# Substitutions in a minibinder against a Blochmannia sulfurtransferase

The target was a sulfurtransferase from Blochmannia, or possibly one domain of it. Its binding site was a largely helical surface, with aromatic and methionine side chains bordered by polar and charged ones.

Target sequence: MNQDKTNIITDLNGYLINTQDWNEKIAIKLAQSEGIILNSIHWKIIYFVRMFYQEYSMFPKIQTLINIIATQHNQKKGNSRYLIQLFPKKSVAQQIAKIAGLPKPKKCL

Starting minibinder, 67 residues in three helices: SSEEELKEELKKILKEFTSEFKRIMREFAKEGGGDEPEKKFFKKFAKMSDAELYKKFQRDFPRPFDQ

Here is the predicted structure of the unmutated complex.
């Protein structure tokens, strides 16, 4: 496979080819290619989805991510607007999966 | 130097993540329910001690900044 020479190997859609190569430096570069500068809330989402995927080989439901963000704002109810502000491109799940070095999420989840 | 600043910030974020997620997992694990993956995840992590959870993060998130 021919990838760019900046030490990141992704497919043509920007998904990391070998998820075992993921680290925080790579996540920053993947986020930059998505137009995102990662903050502490971004990192908490990234760590959560990676840990969940390690346990179940599944991407978590978006409502769970919304609820996690709500606790970061000391609120019991989430608002999807906060998640979209963090990950503004269409298909928030795909954007998160790219940055977290996970496979493309299946649409039916 | 900016790499060392990044390492220090990531250590703080991981510590905050561990503390906050454990609390959230405990709150959500008390909900009854089925075997949905999120509920199983919450129940599993709610049972972990702080030391067990910290060790799990060290094994499951290899760190380039010290490794």
């Amino acid at each position: 496979m021919n990838q760019d020479k900046t030490n990141i190997i992704t497919d043509l859609n920007g998904y990391l080819i070998n998820t075992q190569d993921w680290n925080e430096k790579i996540a920053i570069k993947l986020a930059q290619s998505e137009g995102i500068i990662l903050n502490s809330i971004h990192w908490k989402i990234i760590y959560f989805v990676r840990m969940f995927y390690q346990e179940y080989s599944m991407f978590p439901k978006i409502q769970t991510l919304i609820n996690i963000i709500a606790t970061q704002h000391n609120q019991k109810k989430g608002n999807s607007r906060y998640l979209i502000q963090l990950f503004p491109k269409k298909s928030v799940a795909q954007q998160i999966a790219k940055i977290a070095g996970l496979p493309k999420p299946k649409k039916c989840l | 130097s900016s790499e060392e600043e990044l390492k220090e910030e990531l250590k703080k974020i991981l510590k905050e993540f561990t503390s906050e997620f454990k609390r959230i997992m405990r709150e959500f694990a008390k909900e009854g329910g089925g075997d949905e993956p999120e509920k199983k995840f919450f129940k599993k992590f709610a049972k972990m001690s702080d030391a067990e959870l910290y060790k799990k993060f060290q094994r499951d998130f290899p760190r380039p900044f010290d490794q």

Binder Phe17, Phe41 and Phe45 met around target Met51, while binder Lys44 and Lys56 formed salt bridges with target Glu55. All structures and outcomes were computed rather than measured, each effect coming from a comparison of predicted interfaces. Each design was built from, and judged against, the best so far, called the reference.

## Helix 1 and the C-terminal segment

The first design, I13L with F65L, seemed to leave predicted affinity intact, and the start remained the reference. Binder Leu13 lay against target Ser40, Trp43 and Tyr47 just as its isomer had. Binder Phe65 had only grazed target Glu24, so leucine had little to lose there.

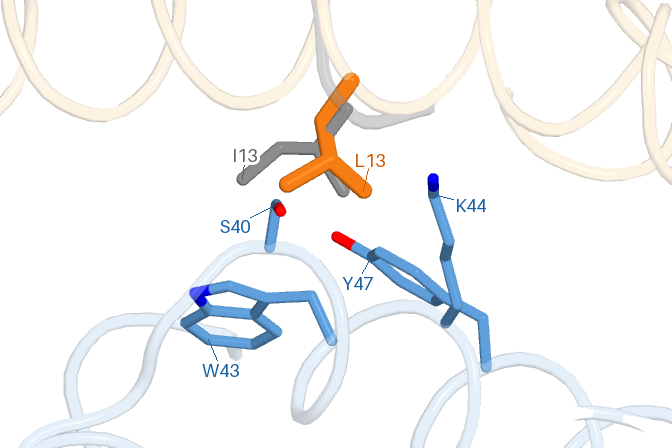
I13L beside target Ser40, Trp43, Lys44 and Tyr47, with the old side chain gray, the new one orange and target residues blue. The close-ups each come from a single predicted structure, whose polar contacts are dashed; the description keeps to bonds found in a majority of the models.

With E16K and I24R present, the binder's hold was predicted to loosen, and neither was kept. Binder Glu16 had paired with target Lys44, and binder Ile24 had rested on target Thr71. A lysine facing another lysine might be repelled, but the variant could not be placed reliably, so that remained conjecture.

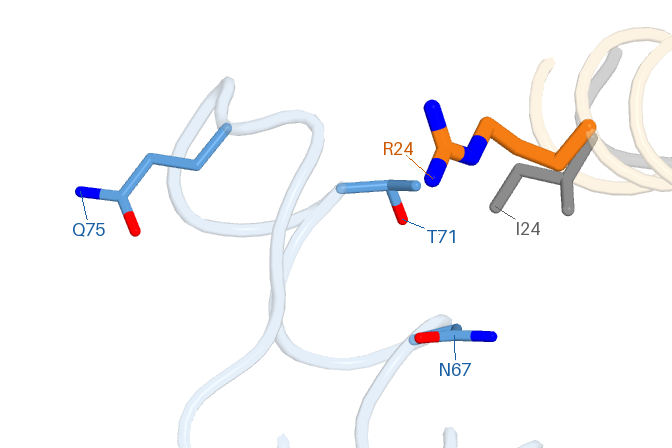
I24R near target Asn67, Thr71 and Gln75, with the variant laid onto the earlier design's pose.

The predicted consequence of F28L with F57L was greatly strengthened binding, and this design became the reference. Binder Phe28 had made no consistent contact, whereas Leu28 settled against target Asn67 and Ile68, and nearby binder Ile24 also reached Ile68. Binder Leu57 kept the packing on target Met51. The smaller side chain at 28 may have let helix 1 seat better, though neither substitution was tested alone.

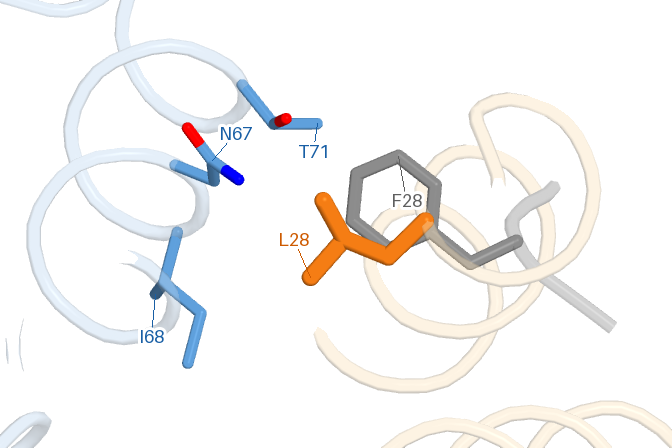
F28L with target Asn67, Ile68 and Thr71.

The model estimated that L6F with F61E did not appreciably change binding, so the reference stood. Binder Phe6 added target Glu24 and Lys25 to the leucine's contact with Ile28. Binder Glu61, however, gave up the phenylalanine's packing on target Trp22, Tyr47, Arg50 and Met51. Either gain offset loss, or that ring mattered less than its contacts suggested.

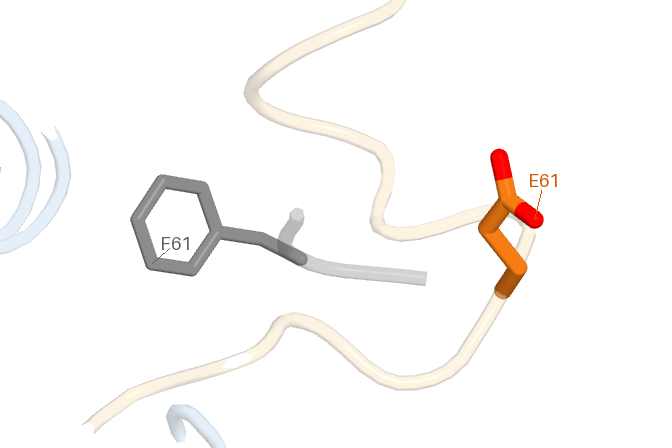
F61E, with the old binder laid onto the new pose and no target residue close enough to draw.

## Around the turn into helix 2

In the L14M and P37A variant, the modelled hold was much stronger, and both substitutions were carried forward. Binder Met14 still lay on target Tyr47, and binder Ala37 on target Tyr56 and Met58, so their own contacts did not explain the gain. Binder Glu38 did acquire a hydrogen bond to target Thr64, perhaps because removing the rigid proline let the start of helix 2 adjust.

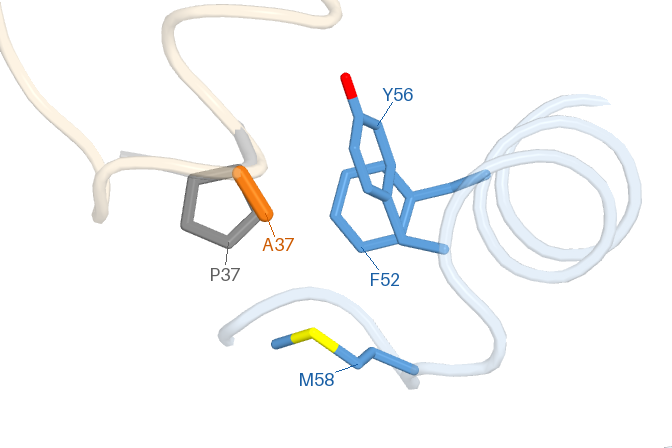
P37A with target Phe52, Tyr56 and Met58.

E31L with D35S appeared to enhance predicted affinity, giving a new reference. Binder Leu31 packed against target Asn67, where glutamate had found no stable partner, plausibly extending the nonpolar face of helix 1 by a turn. Binder Ser35, like the aspartate before it, only brushed target Lys61. Elsewhere, binder Glu20 gained a hydrogen bond to target Gln72, while binder Arg23 lost one to the backbone of target Thr71.

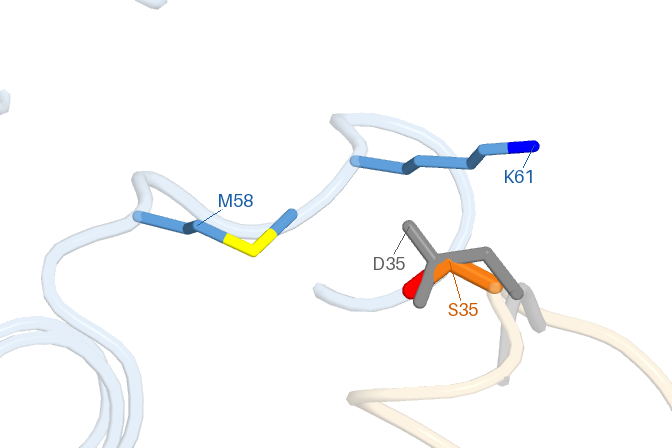
D35S near target Met58 and Lys61.

## The hydrophobic centre

Once F45Y and L53I were introduced, the hold was expected to loosen, and the design was set aside. Binder Tyr45 stayed on target Met51 and hydrogen-bonded to target Glu55, but the salt bridge from binder Lys56 to that glutamate disappeared, possibly a poor exchange. Binder Ile53 also lost the leucine's faint contact with Met51.

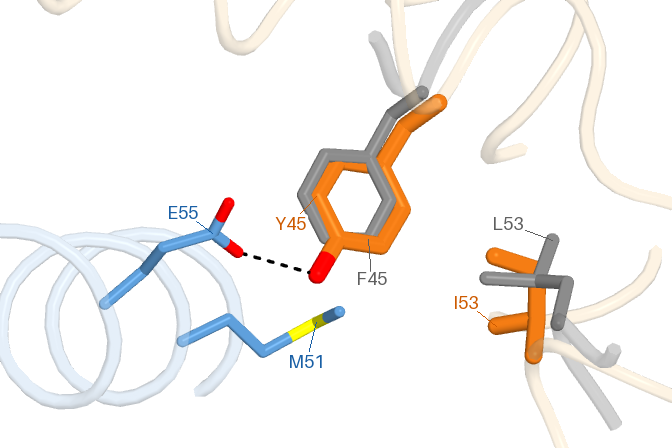
F45Y and L53I with target Met51 and Glu55.

The computed result of L10V with F41Y was greatly weakened binding, and both were dropped. Binder Val10 still touched target Glu24 but no longer reached Trp43. Binder Tyr41 kept the phenylalanine's partners, including target Phe48, Met51 and Phe52. Its hydroxyl may have been costly in such nonpolar surroundings, but the shorter valine could equally have been responsible.

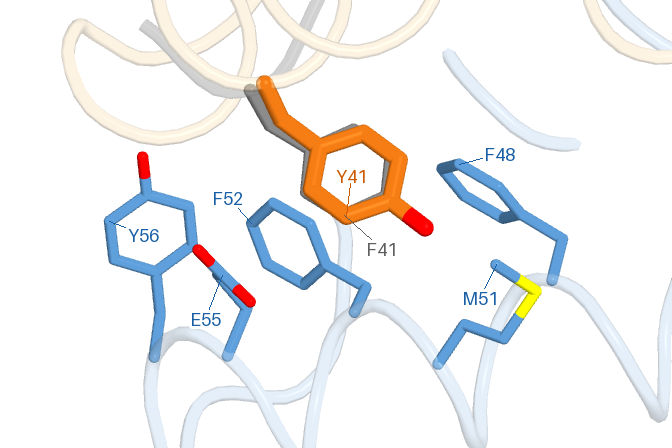
F41Y among target Phe48, Met51, Phe52, Glu55 and Tyr56.

By the model's estimate, M14A with F21V sharply diminished binding, and the reference was retained. Binder Met14 had covered target Tyr47, and binder Phe21 had lain on target Met51. Alanine and valine scarcely reached these partners, probably leaving the hydrophobic centre underfilled.

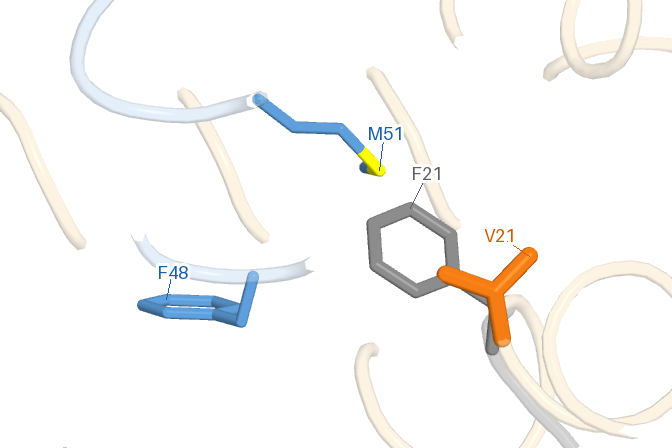
F21V with target Phe48 and Met51.

## The length of helix 1 and the C-terminal loop

In the E27L and R63Y variant, the predicted hold was essentially unchanged, and neither substitution was adopted. Binder Leu27 rested on target Thr71 as glutamate had, and binder Tyr63 took the arginine's place against target Glu24 and Lys25. Neither position seemed to depend on its charge.

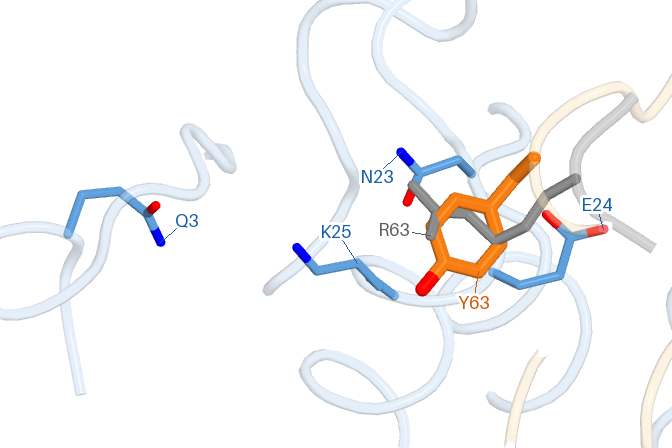
R63Y near target Gln3, Asn23, Glu24 and Lys25.

L10Y with F21H seemed to reduce predicted affinity severely, and the pair was discarded. Binder Tyr10 lost target Trp43, as valine had, so extra bulk did not reproduce the leucine's fit. Binder His21, more polar than phenylalanine, made no lasting contact with target Met51. Binder Ile24 also came away from target Ile68, Thr71 and Gln72, suggesting a wider disturbance of helix 1.

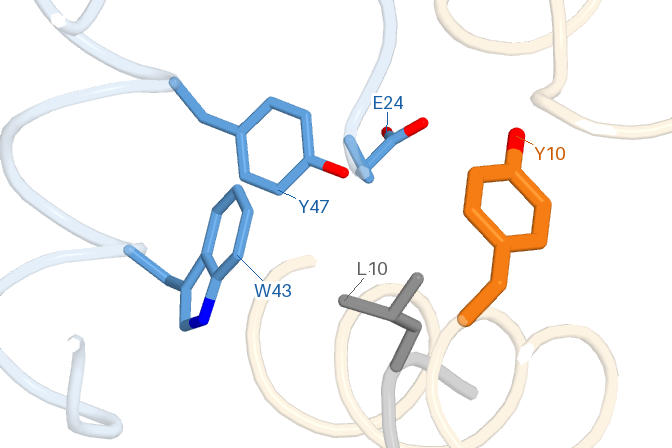
L10Y with target Glu24, Trp43 and Tyr47.

With L28Q and F61L in place, the hold was predicted to loosen greatly, so the reference stayed. Binder Gln28 remained on target Asn67 and Ile68 and even added a hydrogen bond to Thr71. Binder Leu61 lost the ring's contacts, and binder Glu3, Leu6 and Leu10 shed contacts too. Since an earlier design had tolerated losing Phe61, a polar amide against Ile68 was a reasonable suspect, though not an isolated cause.

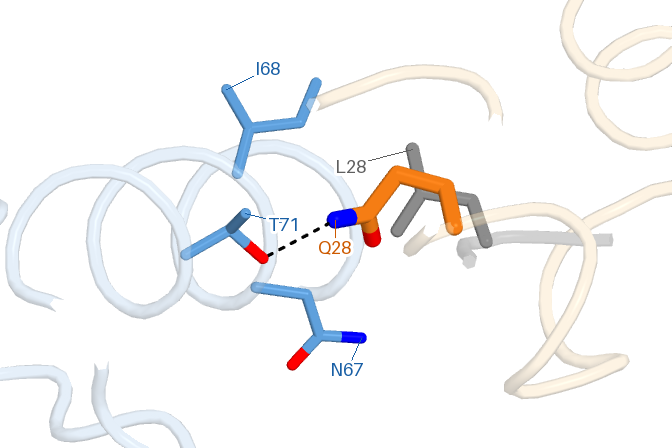
L28Q with target Asn67, Ile68 and Thr71.

The modelled consequence of M25I with R63E was preserved binding, with no change of reference. Binder Ile25 kept the methionine's nonpolar contact with target Phe48. Binder Glu63 formed a salt bridge with target Lys25 without evident benefit, perhaps because water competes well for charges at the edge of an interface.

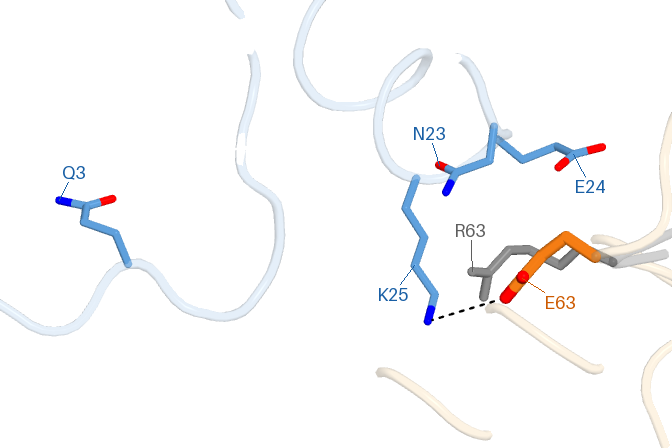
R63E near target Gln3, Asn23, Glu24 and Lys25.

## Target Met51 and its surroundings

In the F45A and R63K variant, the computed hold was far weaker, and the design was not kept. Binder Ala45 lost the ring's packing on target Met51 and Glu55, and binder Lys63 no longer engaged target Glu24 or Lys25. Position 63 had accepted both tyrosine and glutamate, which made the missing ring the likelier cause.

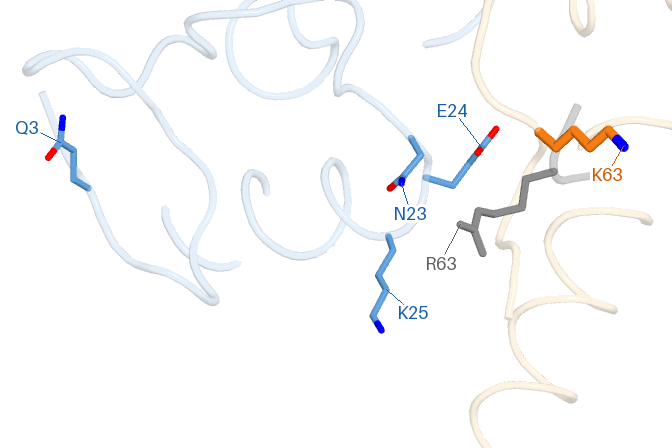
R63K near target Gln3, Asn23, Glu24 and Lys25.

The model indicated that F45L with F61Y greatly diminished binding, and neither went forward. Binder Leu45 only skimmed target Met51, suggesting that a smaller hydrophobic residue could not stand in for phenylalanine. Binder Tyr61 left the patch formed by target Trp22, Tyr47, Arg50 and Met51, and merely grazed Gln54.

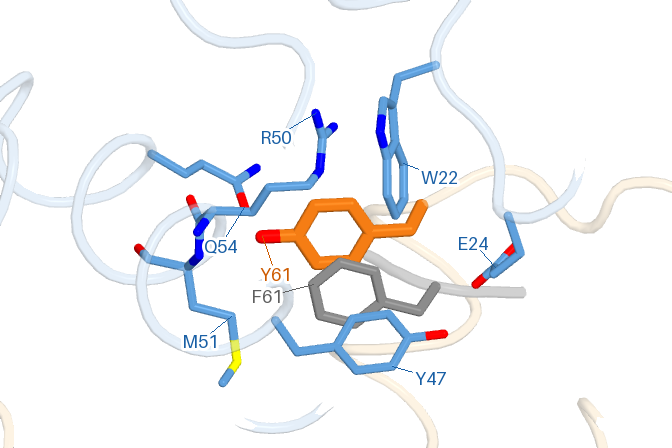
F61Y with target Trp22, Tyr47, Arg50, Met51 and Gln54.

L57Q with F61W appeared to lower predicted affinity steeply, leaving the reference in place. Binder Gln57 lost the leucine's contact with target Met51, while binder Trp61 kept only Met51 among the phenylalanine's partners. Binder Phe45 also slipped off that methionine, so the nonpolar cluster around it had probably loosened.

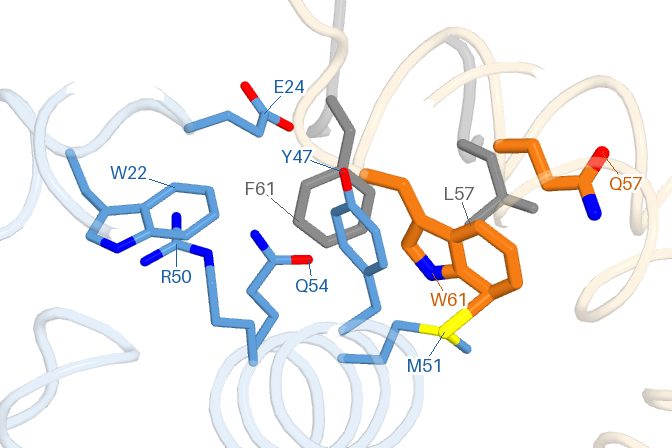
F61W and L57Q with target Trp22, Tyr47, Arg50, Met51 and Gln54.

## The interface as a whole

The best design carried L14M, F28L, E31L, D35S, P37A and F57L. Its interface was modelled with confidence, and it was predicted to bind far better than the start.

Final sequence: SSEEELKEELKKIMKEFTSEFKRIMRELAKLGGGSEAEKKFFKKFAKMSDAELYKKLQRDFPRPFDQ

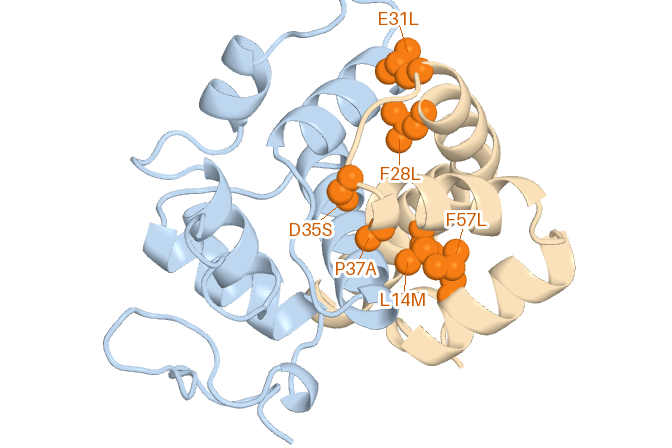
The whole final complex, with the target pale blue, the binder pale orange and side chains that differ from the start as orange spheres.

The predictions favored a hydrophobic enclosure of target Met51 by binder Phe17, Phe21, Phe41, Phe45, Leu57 and, less certainly, Phe61. Along helix 1, they favored leucine at 10 against target Trp43, methionine at 14 against target Tyr47, and leucines at 28 and 31 near target Asn67. Serine at binder position 35 and alanine at 37 accompanied gains, although every substitution was judged as part of a pair.

At the rim, the favored design paired binder Glu16 with target Lys44, binder Glu38 with target Lys61 and Thr64, and binder Lys44 and Lys56 with target Glu55. Binder positions 13, 25, 27, 63 and 65 allowed some variation. The predictions argued against shrinking the rings at 21 and 45, adding polarity at 21, 28, 41, 45 or 57, and counting on a new hydrogen bond to make up for lost packing.